# Fitting a helical minibinder to a bacterial DUF2249 domain

An exposed patch of greasy side chains poses a double problem: a binder must shield it from water while satisfying the polar groups around its edge. On this bacterial DUF2249 domain-containing protein, the patch was rich in phenylalanine and bordered by amides and glutamates.

Target sequence: MEKSFIEMSSDKKYKELFIDVSDYEQPEPFEKVIQLLFKMNRGEYIRMHHRKKPLPLIQFIQENGFDCIVHQGSEIPWEIIIWHKTDLEVEQYCLTQFPA

Starting binder, 77 residues: QMSREEAERLLRQMRFVASIGKTIKRMGEELAAAEASPPPKPPSPEEEVELVRLQARALIRIVRRKRRAIARRLRSQ

This is the structural model for those sequences.
């Protein structure tokens, strides 16, 4: 049995910004993630749940100075982890904590 | 008076706004190309164009609001 990541996030080395956009209709998932990208500082990352594989959003992320991990889960359709491309410490942390 | 952390955040936001401008230009070129080509029957042309249109409109709104917010913050210094 796994504890909630929200309960564990106060103990994490880096701050997680969680968002679930699975129930929104377009363009709201896109808008909400971009608003979060404007807020995200170094030492932080976004963990996003999305109902479909968001290929245009992935392209946007990679074009605009961010990087991401994308994987399909069994209970959630898609999980995307996003961080500032130049934040190598957060990148290493995310690659270790979230399987591809 | 602006802290170093706030100044760095504003600089990142200004760079992000500029980068989004390039994305908006690319989306505009894609939309223009879609209008110029008669559609063959590819798997997703209508939905793909509509998604790009919705995303471009959202980016323009976000950028306009963010530019004004940044300008206000800088004028108050």
């Amino acid at each position: 049995m796994e504890k909630s990541f929200i309960e564990m996030s106060s103990d994490k080395k880096y701050k997680e910004l969680f968002i679930d956009v699975s129930d929104y209709e377009q363009p709201e998932p896109f808008e909400k993630v971009i608003q979060l990208l404007f807020k995200m500082n170094r030492g932080e990352y976004i963990r996003m749940h999305h109902r479909k594989k968001p290929l245009p959003l992935i392209q946007f992320i990679q074009e605009n100075g961010f990087d991401c991990i994308v994987h399909q889960g069994s209970e959630i359709p898609w999980e995307i982890i996003i961080w500032h491309k130049t934040d190598l410490e957060v990148e290493q942390y995310c690659l270790t904590q979230f399987p591809a | 008076q602006m802290s170093r952390e706030e100044a760095e955040r504003l600089l990142r936001q200004m760079r992000f706004v500029a980068s989004i401008g390039k994305t908006i230009k690319r989306m505009g070129e894609e939309l223009a190309a879609a209008e110029a080509s008669p559609p063959p029957k590819p798997p997703s042309p209508e939905e793909e164009v509509e998604l790009v249109r919705l995303q471009a409109r959202a980016l323009i709104r976000i950028v306009r609001r963010k530019r004004r917010a940044i300008a206000r913050r800088l004028r108050s210094q």

Every structure and binding change described here came from computation, not from laboratory measurement.

The binder laid two helices across the site. The first covered target L37, F38, F60 and F66 and made polar contacts with target N41, E63 and N64. The second lay along target F30, E31 and I34. Each candidate was built on and compared with the baseline, the best design up to that point, which changed only where edits are described as carried forward.

## R12N and F16I

Binder R12 hydrogen-bonded to target N41, while binder F16 nestled among target L37, F38, F60, N64 and F66. Replacing both was predicted to destabilize the complex severely. No reliable binding arrangement emerged. Isoleucine probably could not fill the ring's space, although the shorter side chain at 12 may have contributed.

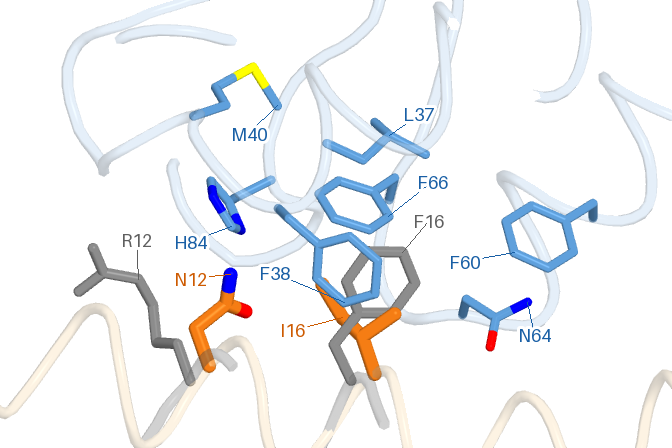
F16I and R12N near target L37, F38, F60 and F66, with old side chains gray, new ones orange and target residues blue. Each close-up shows one of several predicted models, with close polar atoms joined by dashes; the description keeps to bonds found in a majority of the models.

## R9T and T23Y

Binder R9 only grazed target N41, whereas binder T23 touched target F60 and hydrogen-bonded to E63 and N64. The modelled interface deteriorated sharply. T9 gained a hydrogen bond to target N41, but Y23 kept only the F60 contact, and the bond from binder I20's backbone to target N64 disappeared. A bulky ring seemed to disrupt this polar network.

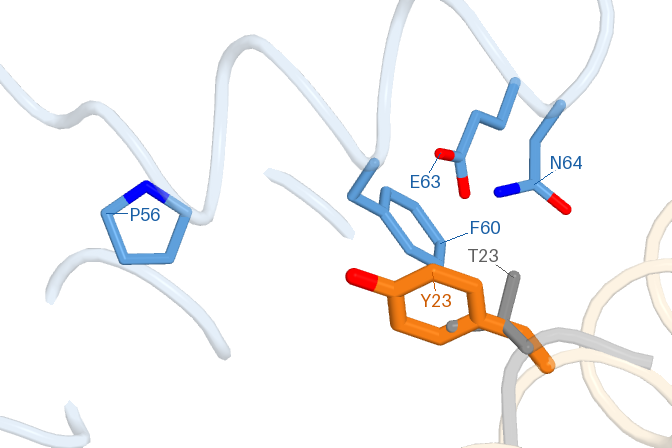
T23Y beside target P56, F60, E63 and N64.

## R9N and I62R

Alongside another edit at the peripheral R9, arginine replaced binder I62, which rested against target E31, I34 and F38. This candidate underperformed badly in silico, and its placement was uncertain. Burying a charge against hydrophobic residues was a plausible cause.

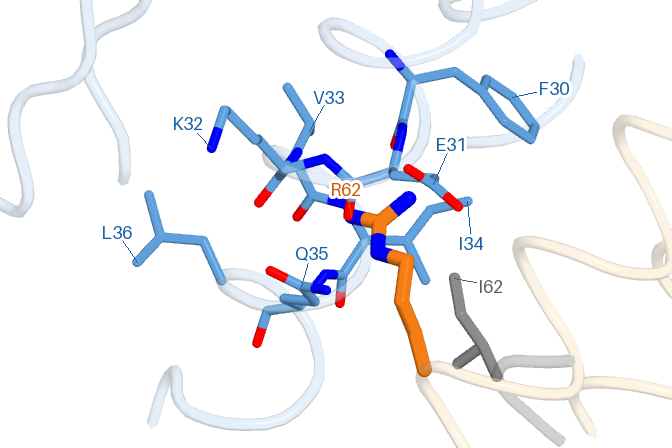
I62R laid onto the baseline's pose, near target E31, I34 and Q35.

## R9L and S19Y

Binder S19 hydrogen-bonded to target N64, and binder R9 lay at the fringe near target N41. With these edits, the predicted complex was much less stable. L9 merely brushed the target, and Y19 leaned on target N64 without the hydrogen bond. Tyrosine's hydroxyl probably sat too far out to substitute for serine's.

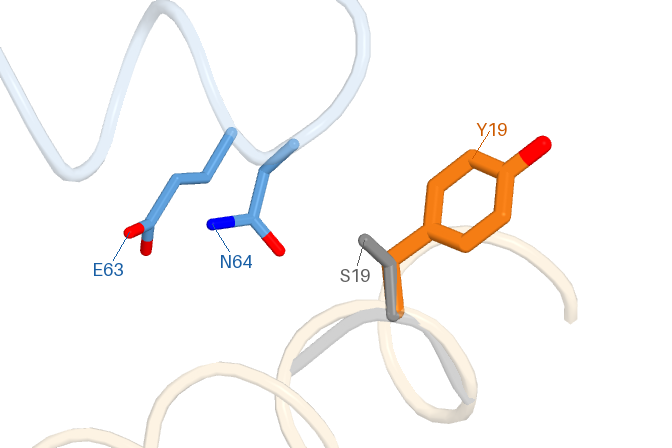
S19Y beside target E63 and N64.

## T23V and A58H

Valine replaced binder T23, the partner of target F60, E63 and N64, and histidine replaced binder A58, which faced target E31. A large destabilization was predicted, with no dependable docking. Valine has threonine's shape without its hydroxyl, so lost hydrogen bonds could explain this, as could crowding by histidine.

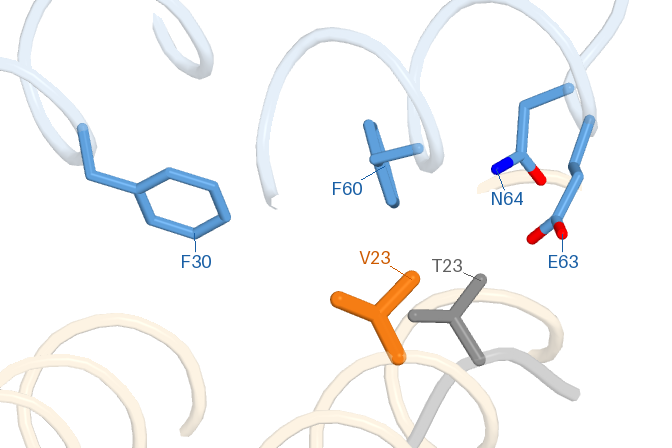
T23V near target F60, E63 and N64.

## R9Y, F16M and S19A

These edits altered the marginal R9, the F16 ring in the target's hydrophobic patch, and S19's hydroxyl beside target N64. The modelled interface deteriorated greatly. Y9 made only glancing contact, and M16 reached target L37, F38 and F66 but missed F60 and N64. A19 could not make serine's hydrogen bond, and those from binder I20 and T23 also vanished. Despite a new contact between binder A58 and target P27, the first helix appeared to have loosened.

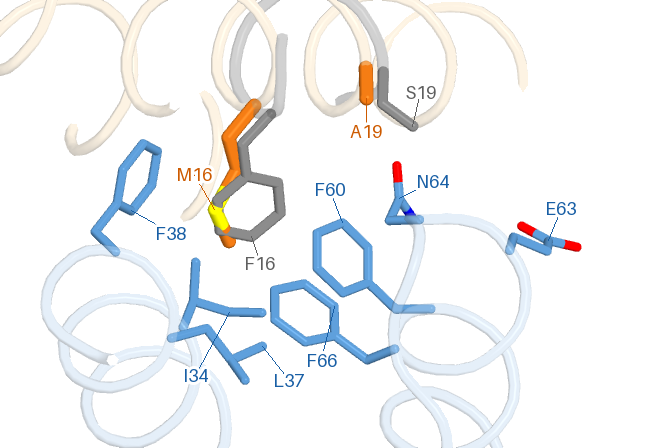
F16M and S19A near target L37, F38, F60, N64 and F66.

## F16L, A58R and L59E

Binder F16 covered the aromatic patch, A58 adjoined target E31, and L59 lay against target F30, I34 and F60. The triple edit fell far short of the baseline in silico and yielded no trustworthy pose. Glutamate at 59 would be costly to strip of water in such greasy surroundings, though neither companion edit could be excluded as a cause.

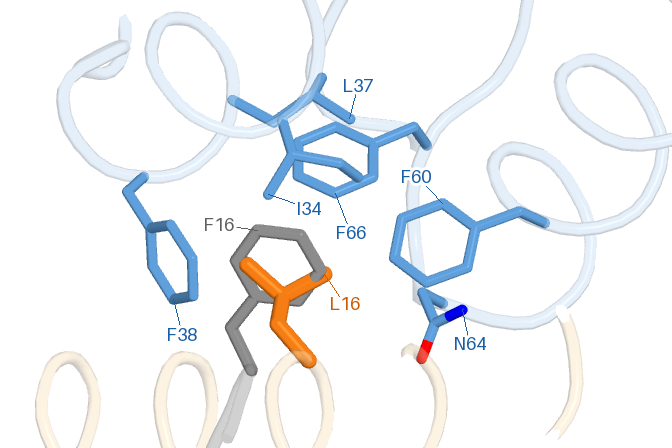
F16L among target L37, F38, F60 and F66.

## F16Y, V17I and R61Q

Binder F16 and V17 both contacted target F38, and binder R61 formed a salt bridge with target E31. Changing all three was predicted to destabilize the complex heavily, leaving its geometry unresolved. Conservative as the edits looked, they added bulk to a snug region and removed a charge pair, either of which might have mattered.

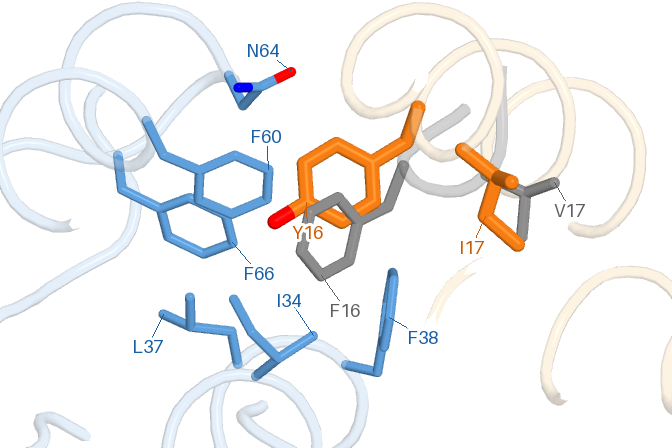
F16Y and V17I near target L37, F38, F60 and F66.

## L51M, L59Y and K66S

On the second helix, binder L51 touched target Q26, L59 touched target F30, I34 and F60, and K66 lay across target F38. The candidate underperformed by a wide margin in silico, without a credible bound position. Tyrosine may have overfilled leucine's space, while serine probably uncovered F38.

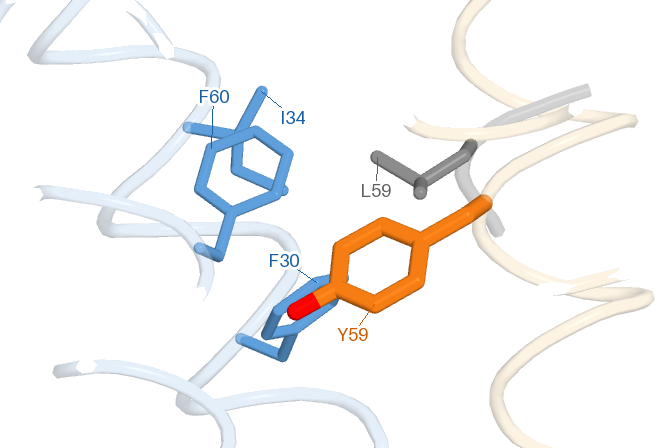
L59Y laid onto the baseline's pose, against target F30, I34 and F60.

## R26S, L54N and R65H

Binder R26 paired with target E63, L54 rested on target P27, and R65 scarcely reached target Q35. The modelled interface deteriorated drastically, and no convincing pose remained. Losing a salt bridge and a nonpolar contact together suggested that the rim mattered too.

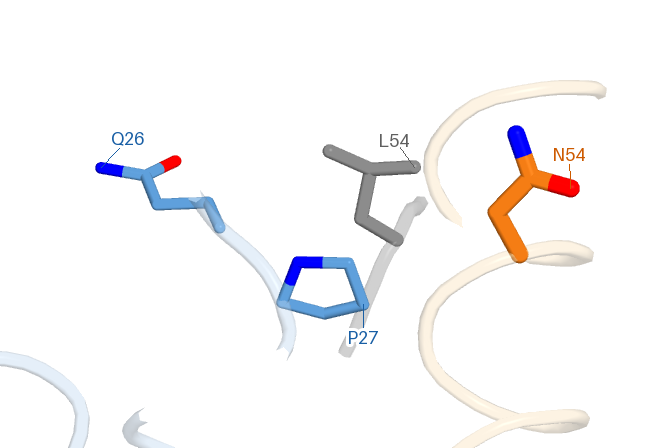
L54N laid onto the baseline's pose, beside target Q26 and P27.

## F16S, I20N and R26N

Binder F16 and I20 jointly covered target F38 and F60, while R26 supplied the salt bridge to target E63. The prediction was a major destabilization, with the binder's location in doubt. Small polar residues presumably replaced neither the hydrophobic cover nor the charge.

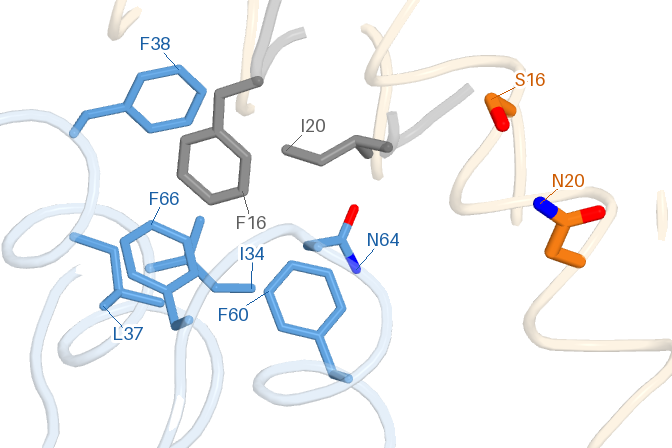
F16S and I20N laid onto the baseline's pose, near target F38, F60 and N64.

## R9K and R65E

Binder R9 and R65 made only faint contact with target N41 and Q35, respectively. The edited pair outperformed the baseline in silico, and both edits were carried forward. K9 settled against target K39 and N41, hydrogen-bonding to the former's backbone and to the latter. E65 stayed peripheral, but neighboring binder K66 gained a hydrogen bond to target Q35. Lysine's compact tip may have fitted better than arginine's broad one, although the edits were never separated.

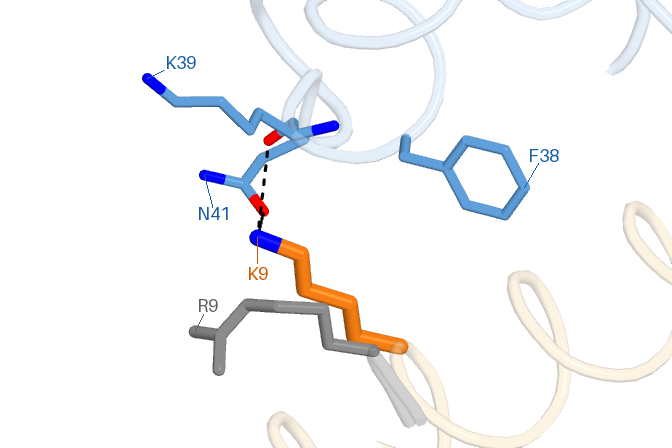
R9K beside target F38, K39 and N41.

## S37R, Q55H and K66Q

Binder S37 sat in a loop with no persistent target contact, Q55 touched target F30, and K66 engaged target Q35 and F38. Here the modelled interface deteriorated. R37 remained unengaged, and H55 extended its contacts to target P27 and P56. Q66 lost the Q35 hydrogen bond, and binder T23 left target F60, though binder I62 now reached target Q35. The added packing apparently did not repay the losses.

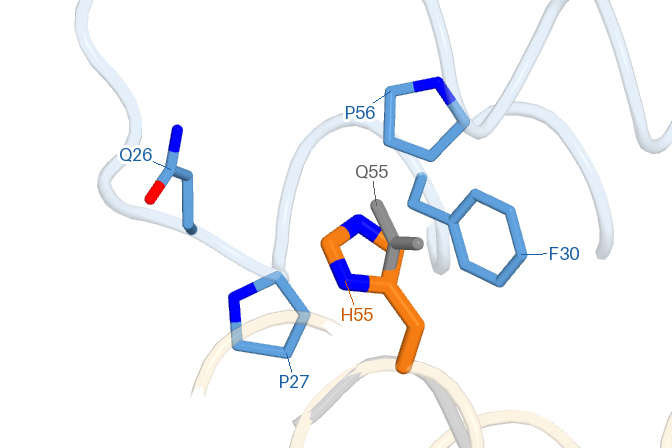
Q55H among target Q26, P27, F30 and P56.

## R12H, F16M and S19L

In the new baseline, binder R12 lay against target R42, F16 occupied the aromatic patch, and S19 bonded to target N64. These edits were predicted to destabilize the complex strongly. H12 hydrogen-bonded to target L37's backbone and touched F38, F66 and H84. However, M16 again missed target F60 and N64, L19 offered only packing, and binder Q13 lost its bond to target F38's backbone. As before, methionine seemed an incomplete substitute for the ring.

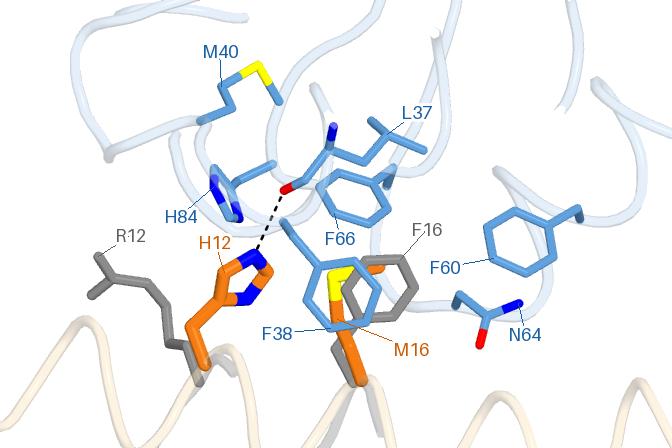
F16M and R12H near target L37, F38, F66 and H84.

## A58S and K66Q

Binder A58 contacted target E31, while K66 hydrogen-bonded to target Q35 and lay on F38. The candidate performed about as well as the baseline in silico and was not kept. S58 added a hydrogen bond to target E31, and Q66 gave up the one to Q35, so a gain and a loss may have cancelled.

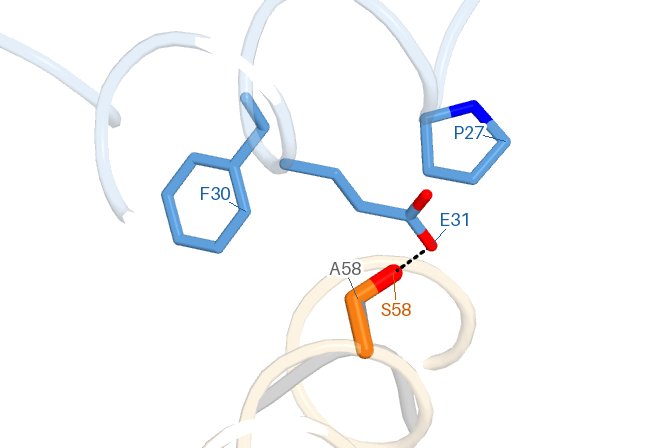
A58S near target P27, F30 and E31.

## F16S and I20L

Binder F16 and I20 shared target F38 and F60, with I20's backbone also bonding to target N64. In silico, the candidate underperformed severely and could not be placed reliably. Because leucine preserved hydrophobic character at 20, removing the ring was the likelier cause.

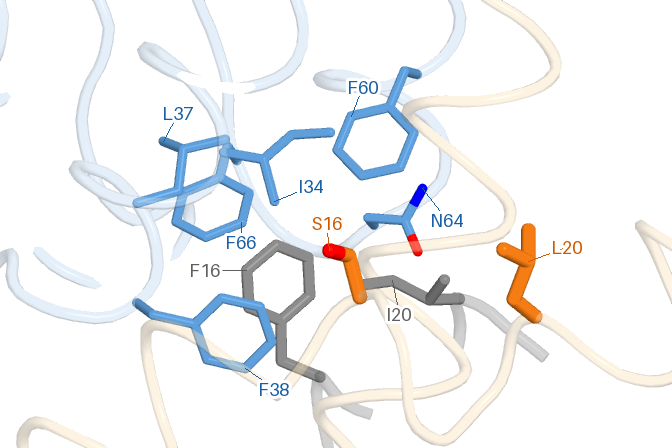
F16S and I20L laid onto the baseline's pose, near target F38, F60 and F66.

## S37R, P40S and A58S

Binder S37 and P40 were loop residues without lasting target contacts, and A58 adjoined target E31. This combination was predicted to stabilize the complex, and all three edits were carried forward. S58 again hydrogen-bonded to target E31, this time with K66 retained, while binder L54 drew away from target P27. The small hydroxyl offered the simplest explanation, but the loop edits, still out of contact, could have acted indirectly.

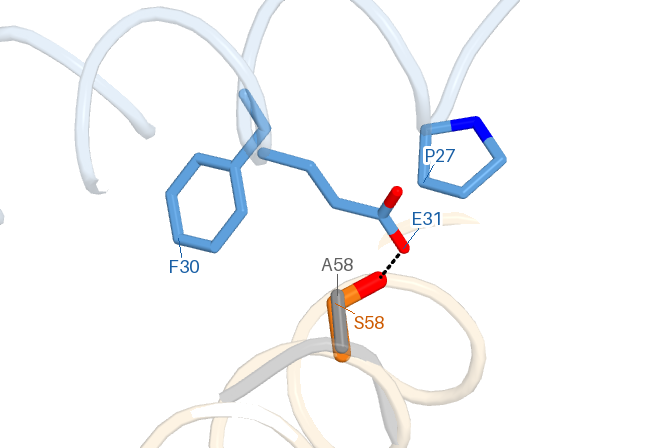
A58S beside target E31, with target P27 and F30 nearby.

## Q55H and K66Q

Binder Q55 rested on target F30, and K66 still engaged target Q35 and F38. Editing both made the modelled interface deteriorate, so the baseline stood. H55 hydrogen-bonded to target Q26 and touched F30 and P56, and binder L54 regained target P27, but Q66 again lacked the Q35 bond. No candidate carrying K66Q had improved, which pointed toward lysine's value, though histidine may have carried its own cost.

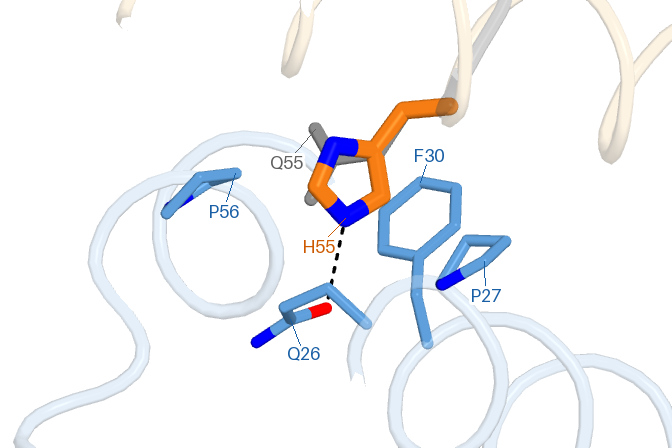
Q55H beside target Q26, P27, F30 and P56.

## What this target wants from a binder

The best design carried R9K, S37R, P40S, A58S and R65E. It far outperformed the starting binder in silico, and its interface was predicted with confidence.

Final sequence: QMSREEAEKLLRQMRFVASIGKTIKRMGEELAAAEARPPSKPPSPEEEVELVRLQARSLIRIVREKRRAIARRLRSQ

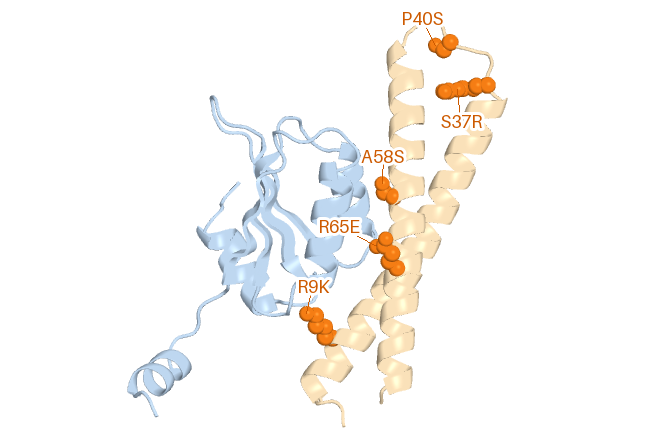
The final complex, with the target pale blue, the binder pale orange and side chains that differ from the start as orange spheres.

The predictions favored a closely fitted hydrophobic center: phenylalanine at binder position 16, with aliphatic V17, I20, L59 and I62 completing the cover over target F30, I34, F38 and F60. Every candidate that replaced F16 fared far worse in silico, although each carried other edits too.

At the rim, they favored small hydroxyl side chains at binder positions 19, 23 and 58, facing target N64, E63 and E31. Binder R26 and R61 paired with those glutamates. Binder K9 and Q13 satisfied target backbone groups, with K9 also bonding to target N41, and binder K66 reached target Q35.

The predictions argued against charged or small polar residues in the center, bulky replacements at 19 and 23, and trading established hydrogen bonds for extra packing. Since edits always came in groups, these preferences remained inferences about individual positions.